Designing a minibinder against CutA from Gimesia

How can a helical protein cover exposed hydrophobic side chains while satisfying the charged groups beside them? This site on CutA, a divalent-cation tolerance protein from Gimesia, poses that problem: its strands and loops mix isoleucine, leucine and methionine with glutamates.

Target sequence: MSIITTGHIFLKRPYEVANATALKQVLQEQGGELHGSSDERYWELIKHQLIITIKVQPITELLDQCQTELSLLGLAPDDVPEVITVEGLMESIDLCQSITDQLASSLAGVTGGAEHCH

Starting binder, 72 residues: NLLDELAKKYSEEELFEIIKEMAKNFQKQFKSAKSSEELIALHREAMEQYSQVKSPKAQRLQPRLVEELKNQ

This is the structural model for those sequences.
């Protein structure tokens, strides 16, 4: 059993066309294999023999996991309709952090914005 | 799932030490892999096993374990 590393990106708008398009574009730009669900809320990225999963979920499903990060960002759950979770094995920590940072940067440019903790 | 069963038996701190040892053993297996195909198979198996973990206790330990192992 390996250790899982997780990054969260807090979306200030519902997950709709603009956010979905930006997310997909960042993932496509990584290279490797990209597999997405039909509703575009679950992705697997396979790169350099590593697997990264990306999930989009309502904040209500992740309150316990995200309370510390929300507090550090000064965000209330009502301000964050959706959360992107980037997960990988400990061996993937650098790639996971890189993808999390790139998603947060790209989605900050979309109307409504996004935030994450480093 | 093994982590869910262990979470029923052990305190959070005991579970932390158990998972840390399991992770070190996985690292040895990963480092001994002989091919890219073997590395990918190990990753997919581990991610699938983790996705089956339902215990909030086990899920909460992951950030602590990441920090602990980064410092080693």
């Amino acid at each position: 059993m390996s250790i899982i590393t997780t990054g969260h990106i807090f979306l200030k708008r519902p997950y709709e066309v603009a956010n979905a398009t930006a997310l997909k574009q960042v993932l496509q730009e990584q290279g490797g294999e990209l597999h997405g669900s039909s509703d575009e809320r679950y992705w697997e990225l396979i790169k350099h023999q590593l697997i990264i999963t990306i999930k989009v979920q309502p904040i209500t499903e992740l309150l316990d996991q995200c309370q510390t990060e929300l507090s550090l960002l000064g965000l209330a759950p009502d301000d964050v309709p959706e959360v992107i979770t980037v997960e990988g094995l400990m061996e993937s920590i650098d790639l996971c952090q890189s993808i999390t940072d790139q998603l947060a940067s790209s989605l900050a440019g979309v109307t409504g914005g996004a935030e994450h903790c480093h | 799932n093994l982590l869910d069963e262990l979470a029923k038996k052990y305190s959070e701190e005991e579970l932390f030490e158990i998972i840390k040892e399991m992770a070190k053993n996985f690292q040895k297996q990963f480092k001994s892999a002989k091919s890219s195909e073997e590395l990918i198979a190990l990753h997919r198996e581990a991610m699938e096993q983790y996705s089956q973990v339902k215990s909030p206790k086990a899920q909460r330990l992951q950030p602590r374990l990441v920090e602990e192992l980064k410092n080693q």

Every structure and outcome here comes from computational prediction, with nothing measured. Each step makes substitutions in the template, meaning the best design so far.

What do I19L, H43I and Q59A do to the starting binder? H43 in helix 3 rests against target L50, I51 and L89, while I19 and Q59 only graze target I3 and Q65, respectively.

The variant is expected to be a weaker binder and is dropped. It cannot be placed reliably on the target, so its contacts offer no explanation.

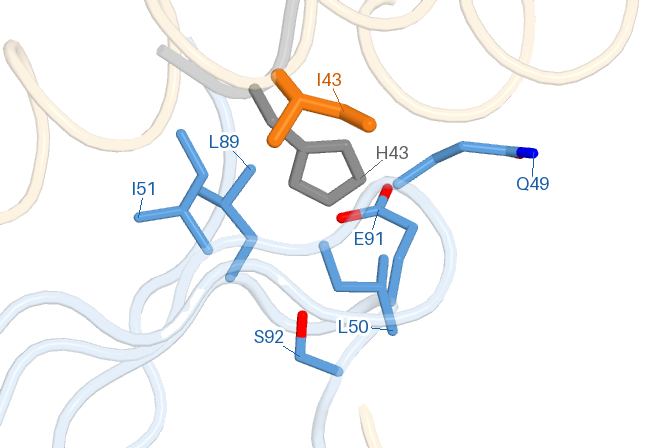
H43I laid onto the earlier pose near target I51 and L89, with the old side chain gray, the new one orange and target residues blue. Dashes in these pictures mark polar contacts in a single prediction; a bond that most other predictions lack is treated as absent in the text.

What follows from trimming two leucines with L3A and L69A? L3 in helix 1 touches target M1, and L69 in helix 4 touches target I3.

Predicted binding is about the same, and the template stays. A3 has no stable contact, and A69 just brushes target M90. The binder shifts, bringing F30 and Y50 against target L89, which may offset the losses.

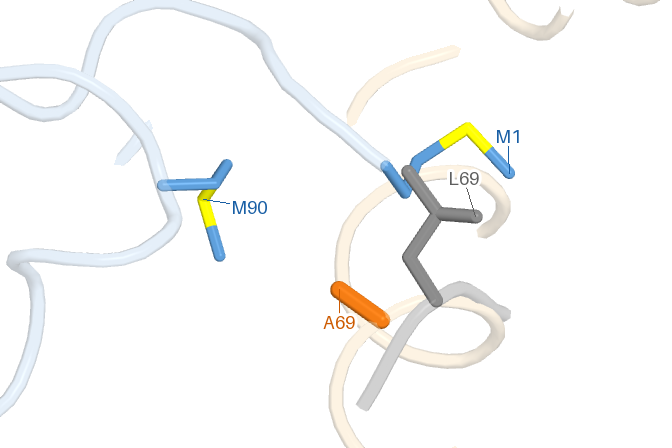
L69A near target M1 and M90, with the old binder laid onto the new pose.

How do A23V, F26L and K70Y fare? In helix 2, A23 touches target I3 and shares a backbone hydrogen bond with target M1, while F26 covers target M1 and S2. K70 in helix 4 skims target M90 and I93.

Expected to bind about equally well, this variant is not kept. In a shifted pose, V23 retains only target I3, L26 moves to target L89, and Y70 meets target I3, M90 and E91. Gains and losses appear to cancel.

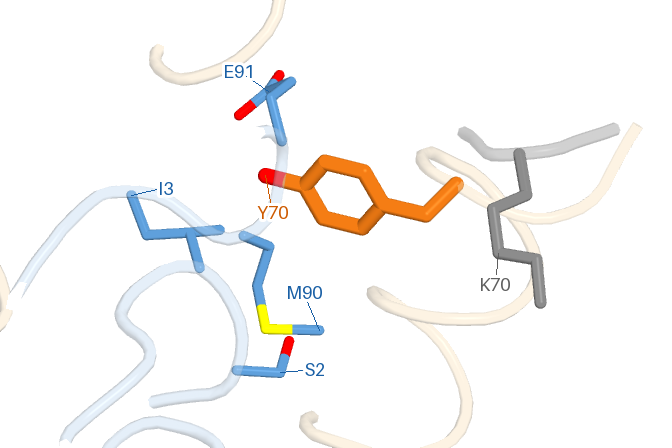
K70Y near target I3, M90 and E91, overlaid in the new pose.

What happens with I40L, K54R and Q62M? I40 in helix 3 grazes target Q49 and I51, and loop residue K54 has no regular partner. Q62 in helix 4 lies against target I4 and hydrogen bonds to its backbone.

The result is expected to be a far stronger binder and becomes the template. The pose shifts, placing L40 on target E44 and I46 and M62 on target I3, while binder Q27 gains a hydrogen bond to target E91. R54 has no stable contact here. Better nonpolar packing is a plausible cause, though no single substitution can be credited.

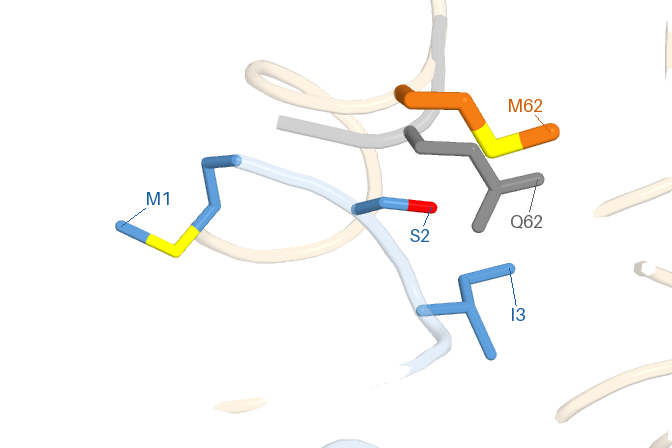
Q62M near target M1, S2 and I3, overlaid in the new pose.

Where do R44V, V66F and L69V lead? R44 in helix 3 forms a salt bridge with target E44. V66 sits against target M1, S2, I3 and M90, and L69 also touches that M90.

A far weaker binder is expected, so the template stands. No dependable pose emerges. Valine cannot keep the salt bridge and phenylalanine may crowd position 66, but both explanations are inferences.

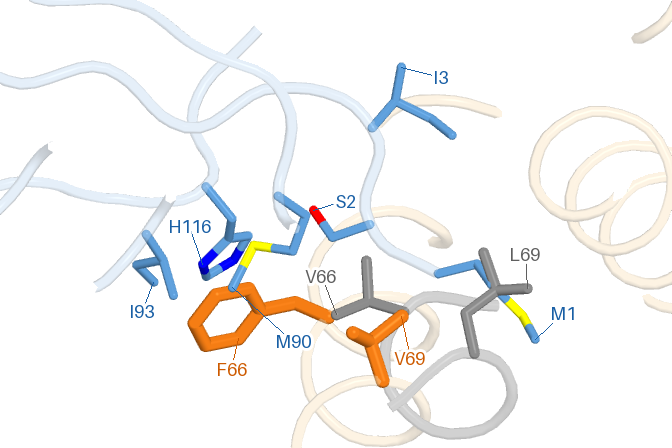
V66F and L69V with target M1, S2, I3 and M90.

What is the effect of A23Y and F30M in helix 2? A23 now lacks a steady partner. F30 contacts target I51 and L89 and makes a backbone hydrogen bond to target Q49.

This pair is expected to make a much stronger binder, and both substitutions are carried forward. Y23 reaches target I3, M90 and E91 and hydrogen bonds to the glutamate, whereas M30 only brushes target Q49 and I51. Tyrosine's ring and hydroxyl seem suited to this mixed patch, although its effect is not isolated.

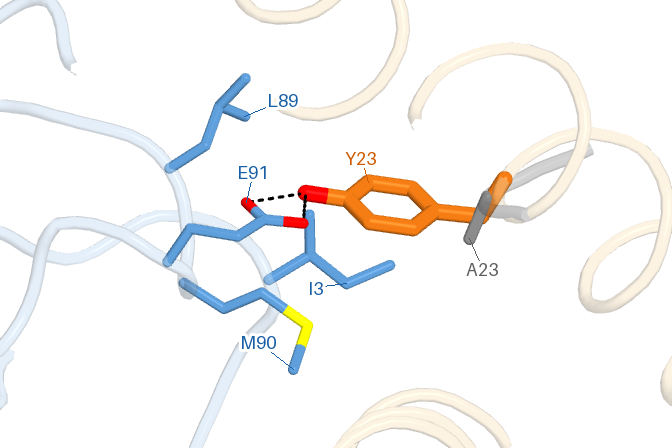
A23Y with target I3, L89, M90 and E91.

How does the template respond to Y50F, P63A and V66A? Y50 in helix 3 lies on target I3 and I4. In helix 4, P63 grazes target M1, and V66 meets target M1, S2, I3 and M90.

The variant is expected to be a stronger binder and takes over as the template. F50 and A66 keep the same partners, and A63 remains marginal. Elsewhere, M30 gains target L89 and L39 gains target I51, though Y23 loses some packing. Alanine may steady helix 4 and let it fit more closely.

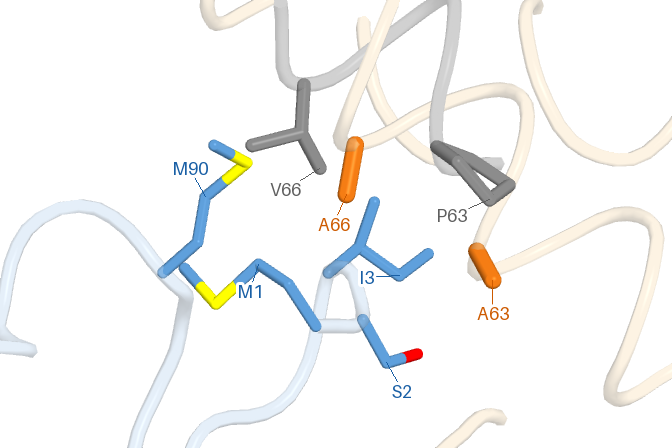
V66A and P63A with target M1, S2, I3 and M90.

What comes of L39F, R44L and M62G? L39 in helix 3 touches target I51, R44 pairs with target E44, and M62 rests on target I3.

Binding is predicted to be far weaker, and the template is retained. F39 contacts target Q49 and I51, but L44 hardly reaches the target, and G62 trades side-chain packing for a backbone hydrogen bond to target S2. Losing both the charge pair and methionine's packing probably outweighs the gains.

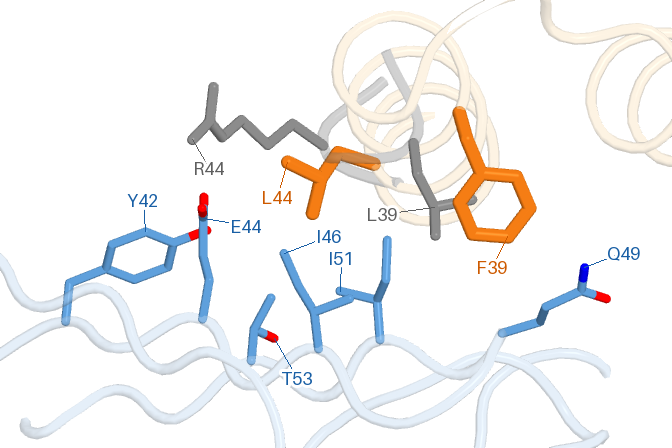
L39F and R44L with target E44, Q49 and I51.

What about H43F, A63I and L69I? H43 now touches target I51 and hydrogen bonds to target T53. A63 skims target M1 and S2, and L69 lies against target M90.

This design is expected to be a much weaker binder and is set aside. It docks differently, with F43 on target M1, I63 on target E87 and G88, and I69 unengaged. Phenylalanine cannot supply histidine's hydrogen bond, which may help hold the template's orientation.

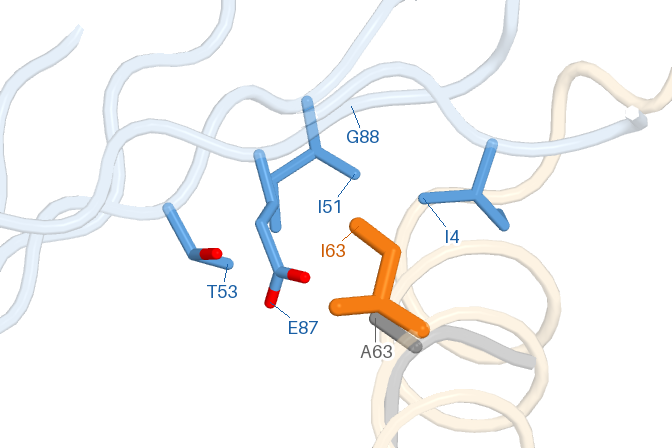
A63I near target E87 and G88, overlaid in the new pose.

What if Y23A, R54K and A66V restore three starting residues? Y23 touches target I3 and hydrogen bonds to target E91. In this template R54 forms a salt bridge with target D64, and A66 contacts target M1, S2, I3 and M90.

The expectation is a far weaker binder, so none is adopted. A23 and K54 make no lasting contact, V66 keeps only target S2 and I3, and Q27 loses its bond to target E91. Reduced reach at 23 and 54 and extra bulk at 66 could all contribute.

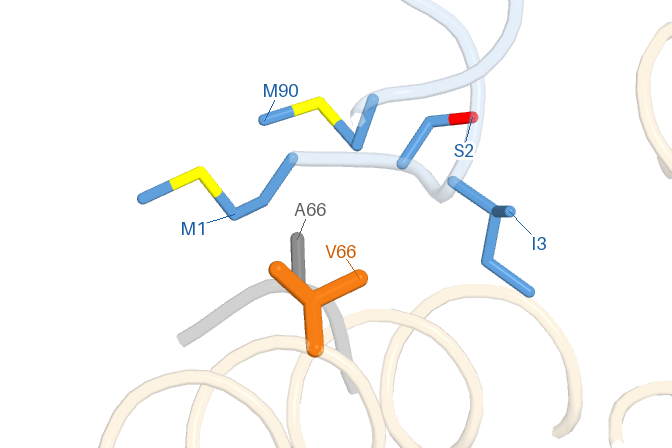
A66V with target M1, S2, I3 and M90.

How do Y23L, R54V and L69F compare with the template? Y23 spans target I3 and E91, R54 pairs with target D64, and L69 touches target M90.

They are expected to give a weaker binder and are discarded. L23 still meets target I3 and F69 still meets target M90, but tyrosine's hydrogen bond and arginine's salt bridge vanish. Nonpolar contact alone seems unable to replace these polar links.

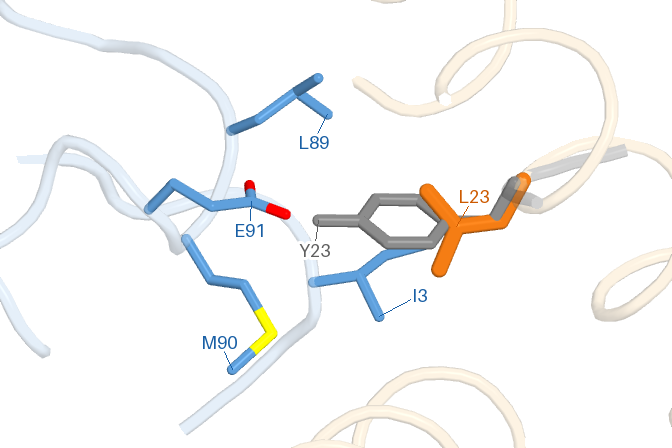
Y23L with target I3, L89, M90 and E91.

What do E17Q, K34S and L39R bring? Neither E17 in helix 2 nor loop residue K34 has a consistent target contact, while L39 leans on target I51.

A weaker binder is predicted, leaving the template in place. Q17 and S34 stay unengaged. R39 leaves target I51 for Q49, hydrogen bonding to its backbone, and the binder's hydrogen bonds to target E33 and E91 disappear. A charged side chain is probably a poor match for the isoleucine surface.

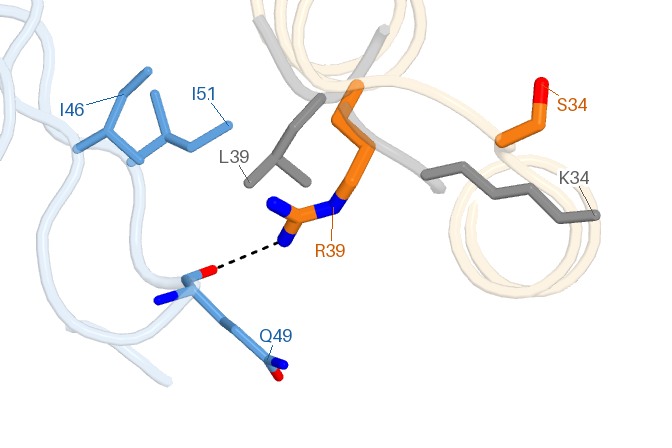
L39R and K34S with target I46, Q49 and I51.

What results from Q27I, E37K and L39A? Q27 hydrogen bonds to target E91, E37 in helix 3 has no regular partner, and L39 covers target I51.

This variant is also expected to be a weaker binder and is not retained. I27 touches target E91 without the hydrogen bond, A39 scarcely reaches target I51, and K37 stays free. Either the lost bond or the reduced packing could be responsible.

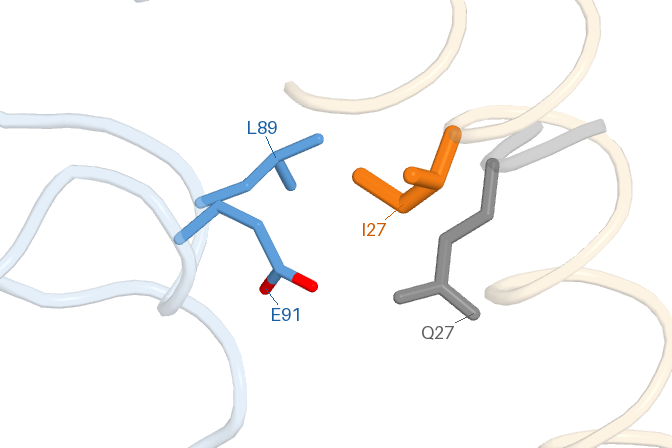
Q27I with target L89 and E91.

How does the combination L39F, R54K and A63R do? L39 sits on target I51, R54 bridges to target D64, and A63 lightly brushes target M1 and S2.

It is expected to bind far more weakly, and the template holds. F39 spreads over target I46, Q49 and I51, R63 meets target S2, and K54 only grazes target D64. Lysine keeps the charge but may lack arginine's reach. The larger side chains may also disturb the fit, since M47 loses target L89.

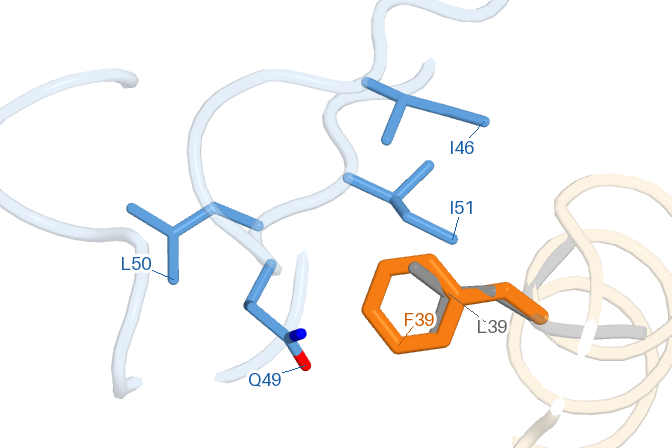
L39F with target I46, Q49, L50 and I51.

What happens when M47K and A66R add two positive charges? M47 in helix 3 lies across target I4, E87, G88 and L89, and A66 adjoins target M1, S2, I3 and M90.

A much weaker binder is expected, and neither substitution is kept. K47 gains a salt bridge with target E87 and a hydrogen bond to target T53 but loses target G88 and L89. R66 bonds to the backbone of target S2 and keeps its packing only with target M90. The new polar bonds probably fail to repay the lost packing and the cost of shielding charges from water.

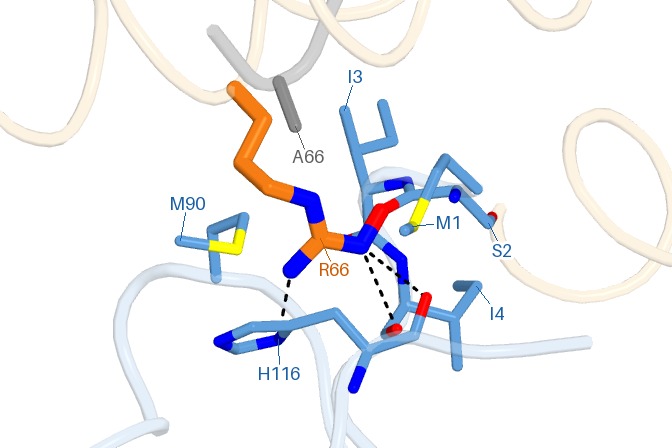
A66R with target M1, S2, I3 and M90.

Where do S36N, M62K and A63P leave the design? S36 in helix 3 hydrogen bonds to target E33, M62 touches target I3, and A63 skims target M1 and S2.

It is expected to be a weaker binder, so the template is unchanged. All three positions keep their partners, and N36 adds target I46, so the contacts do not explain the decline. A charge beside target I3 or a proline in helix 4 might be unfavorable.

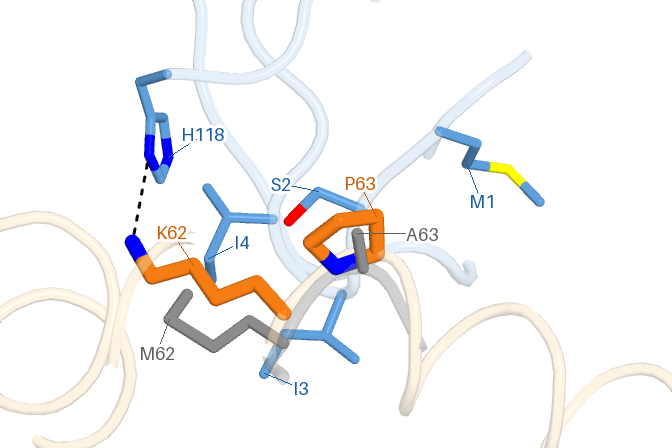
M62K and A63P with target M1, S2, I3 and I4.

What do Y23D, A63I and A66V produce? Y23 engages target I3 and E91, A63 grazes target M1 and S2, and A66 meets target M1, S2, I3 and M90.

The variant is expected to be a far weaker binder and is dropped. D23 touches target S2 and I3, bonding to the serine, I63 brushes target C117, and V66 retains only target I3 and M90. Both hydrogen bonds to target E91 are lost, as is M62's contact with target I3. Aspartate may repel the glutamate, and valine may crowd helix 4.

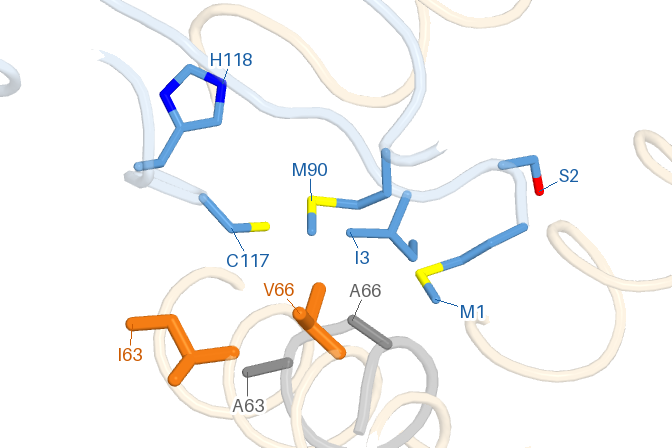
A66V and A63I with target I3, M90 and C117.

The best design is the template from the seventh step, carrying A23Y, F30M, I40L, Y50F, K54R, Q62M, P63A and V66A. It is expected to be a far stronger binder than the starting design, and its interface is modelled with confidence.

Final sequence: NLLDELAKKYSEEELFEIIKEMYKNFQKQMKSAKSSEELLALHREAMEQFSQVRSPKAQRLMARLAEELKNQ

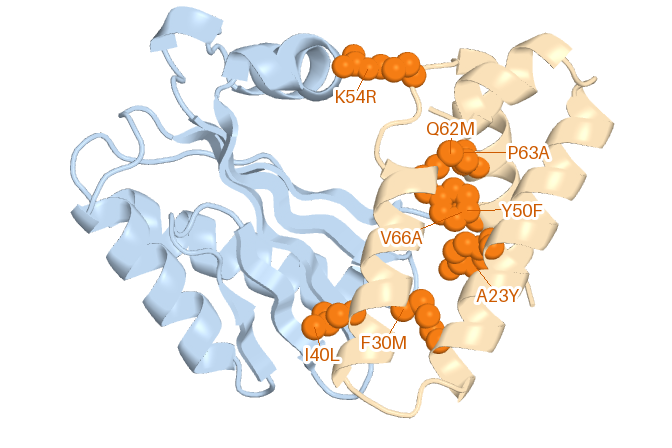
The final complex, with the target pale blue, the binder pale orange and side chains that differ from the start as orange spheres.

The predictions favor a hydrophobic center ringed by polar links, although substitutions made in groups leave each position's share uncertain. Nonpolar F50, M62 and L65 gather around target I3, M30 and M47 cover target L89, and L69 meets target M90. Leucine suits position 39 against target I51 and position 40 against target H35, E44 and I46. Position 66, close to the target's first three residues, does best with a small alanine.

Around that center, the predictions favor hydrogen bonds from Y23 and Q27 to target E91, from S36 to target E33 and from H43 to target T53, with arginines at 44 and 54 pairing with target E44 and D64. They disfavor designs that remove these links, enlarge position 66, replace the leucine at 39, or put a charge in place of methionine at 47 or 62.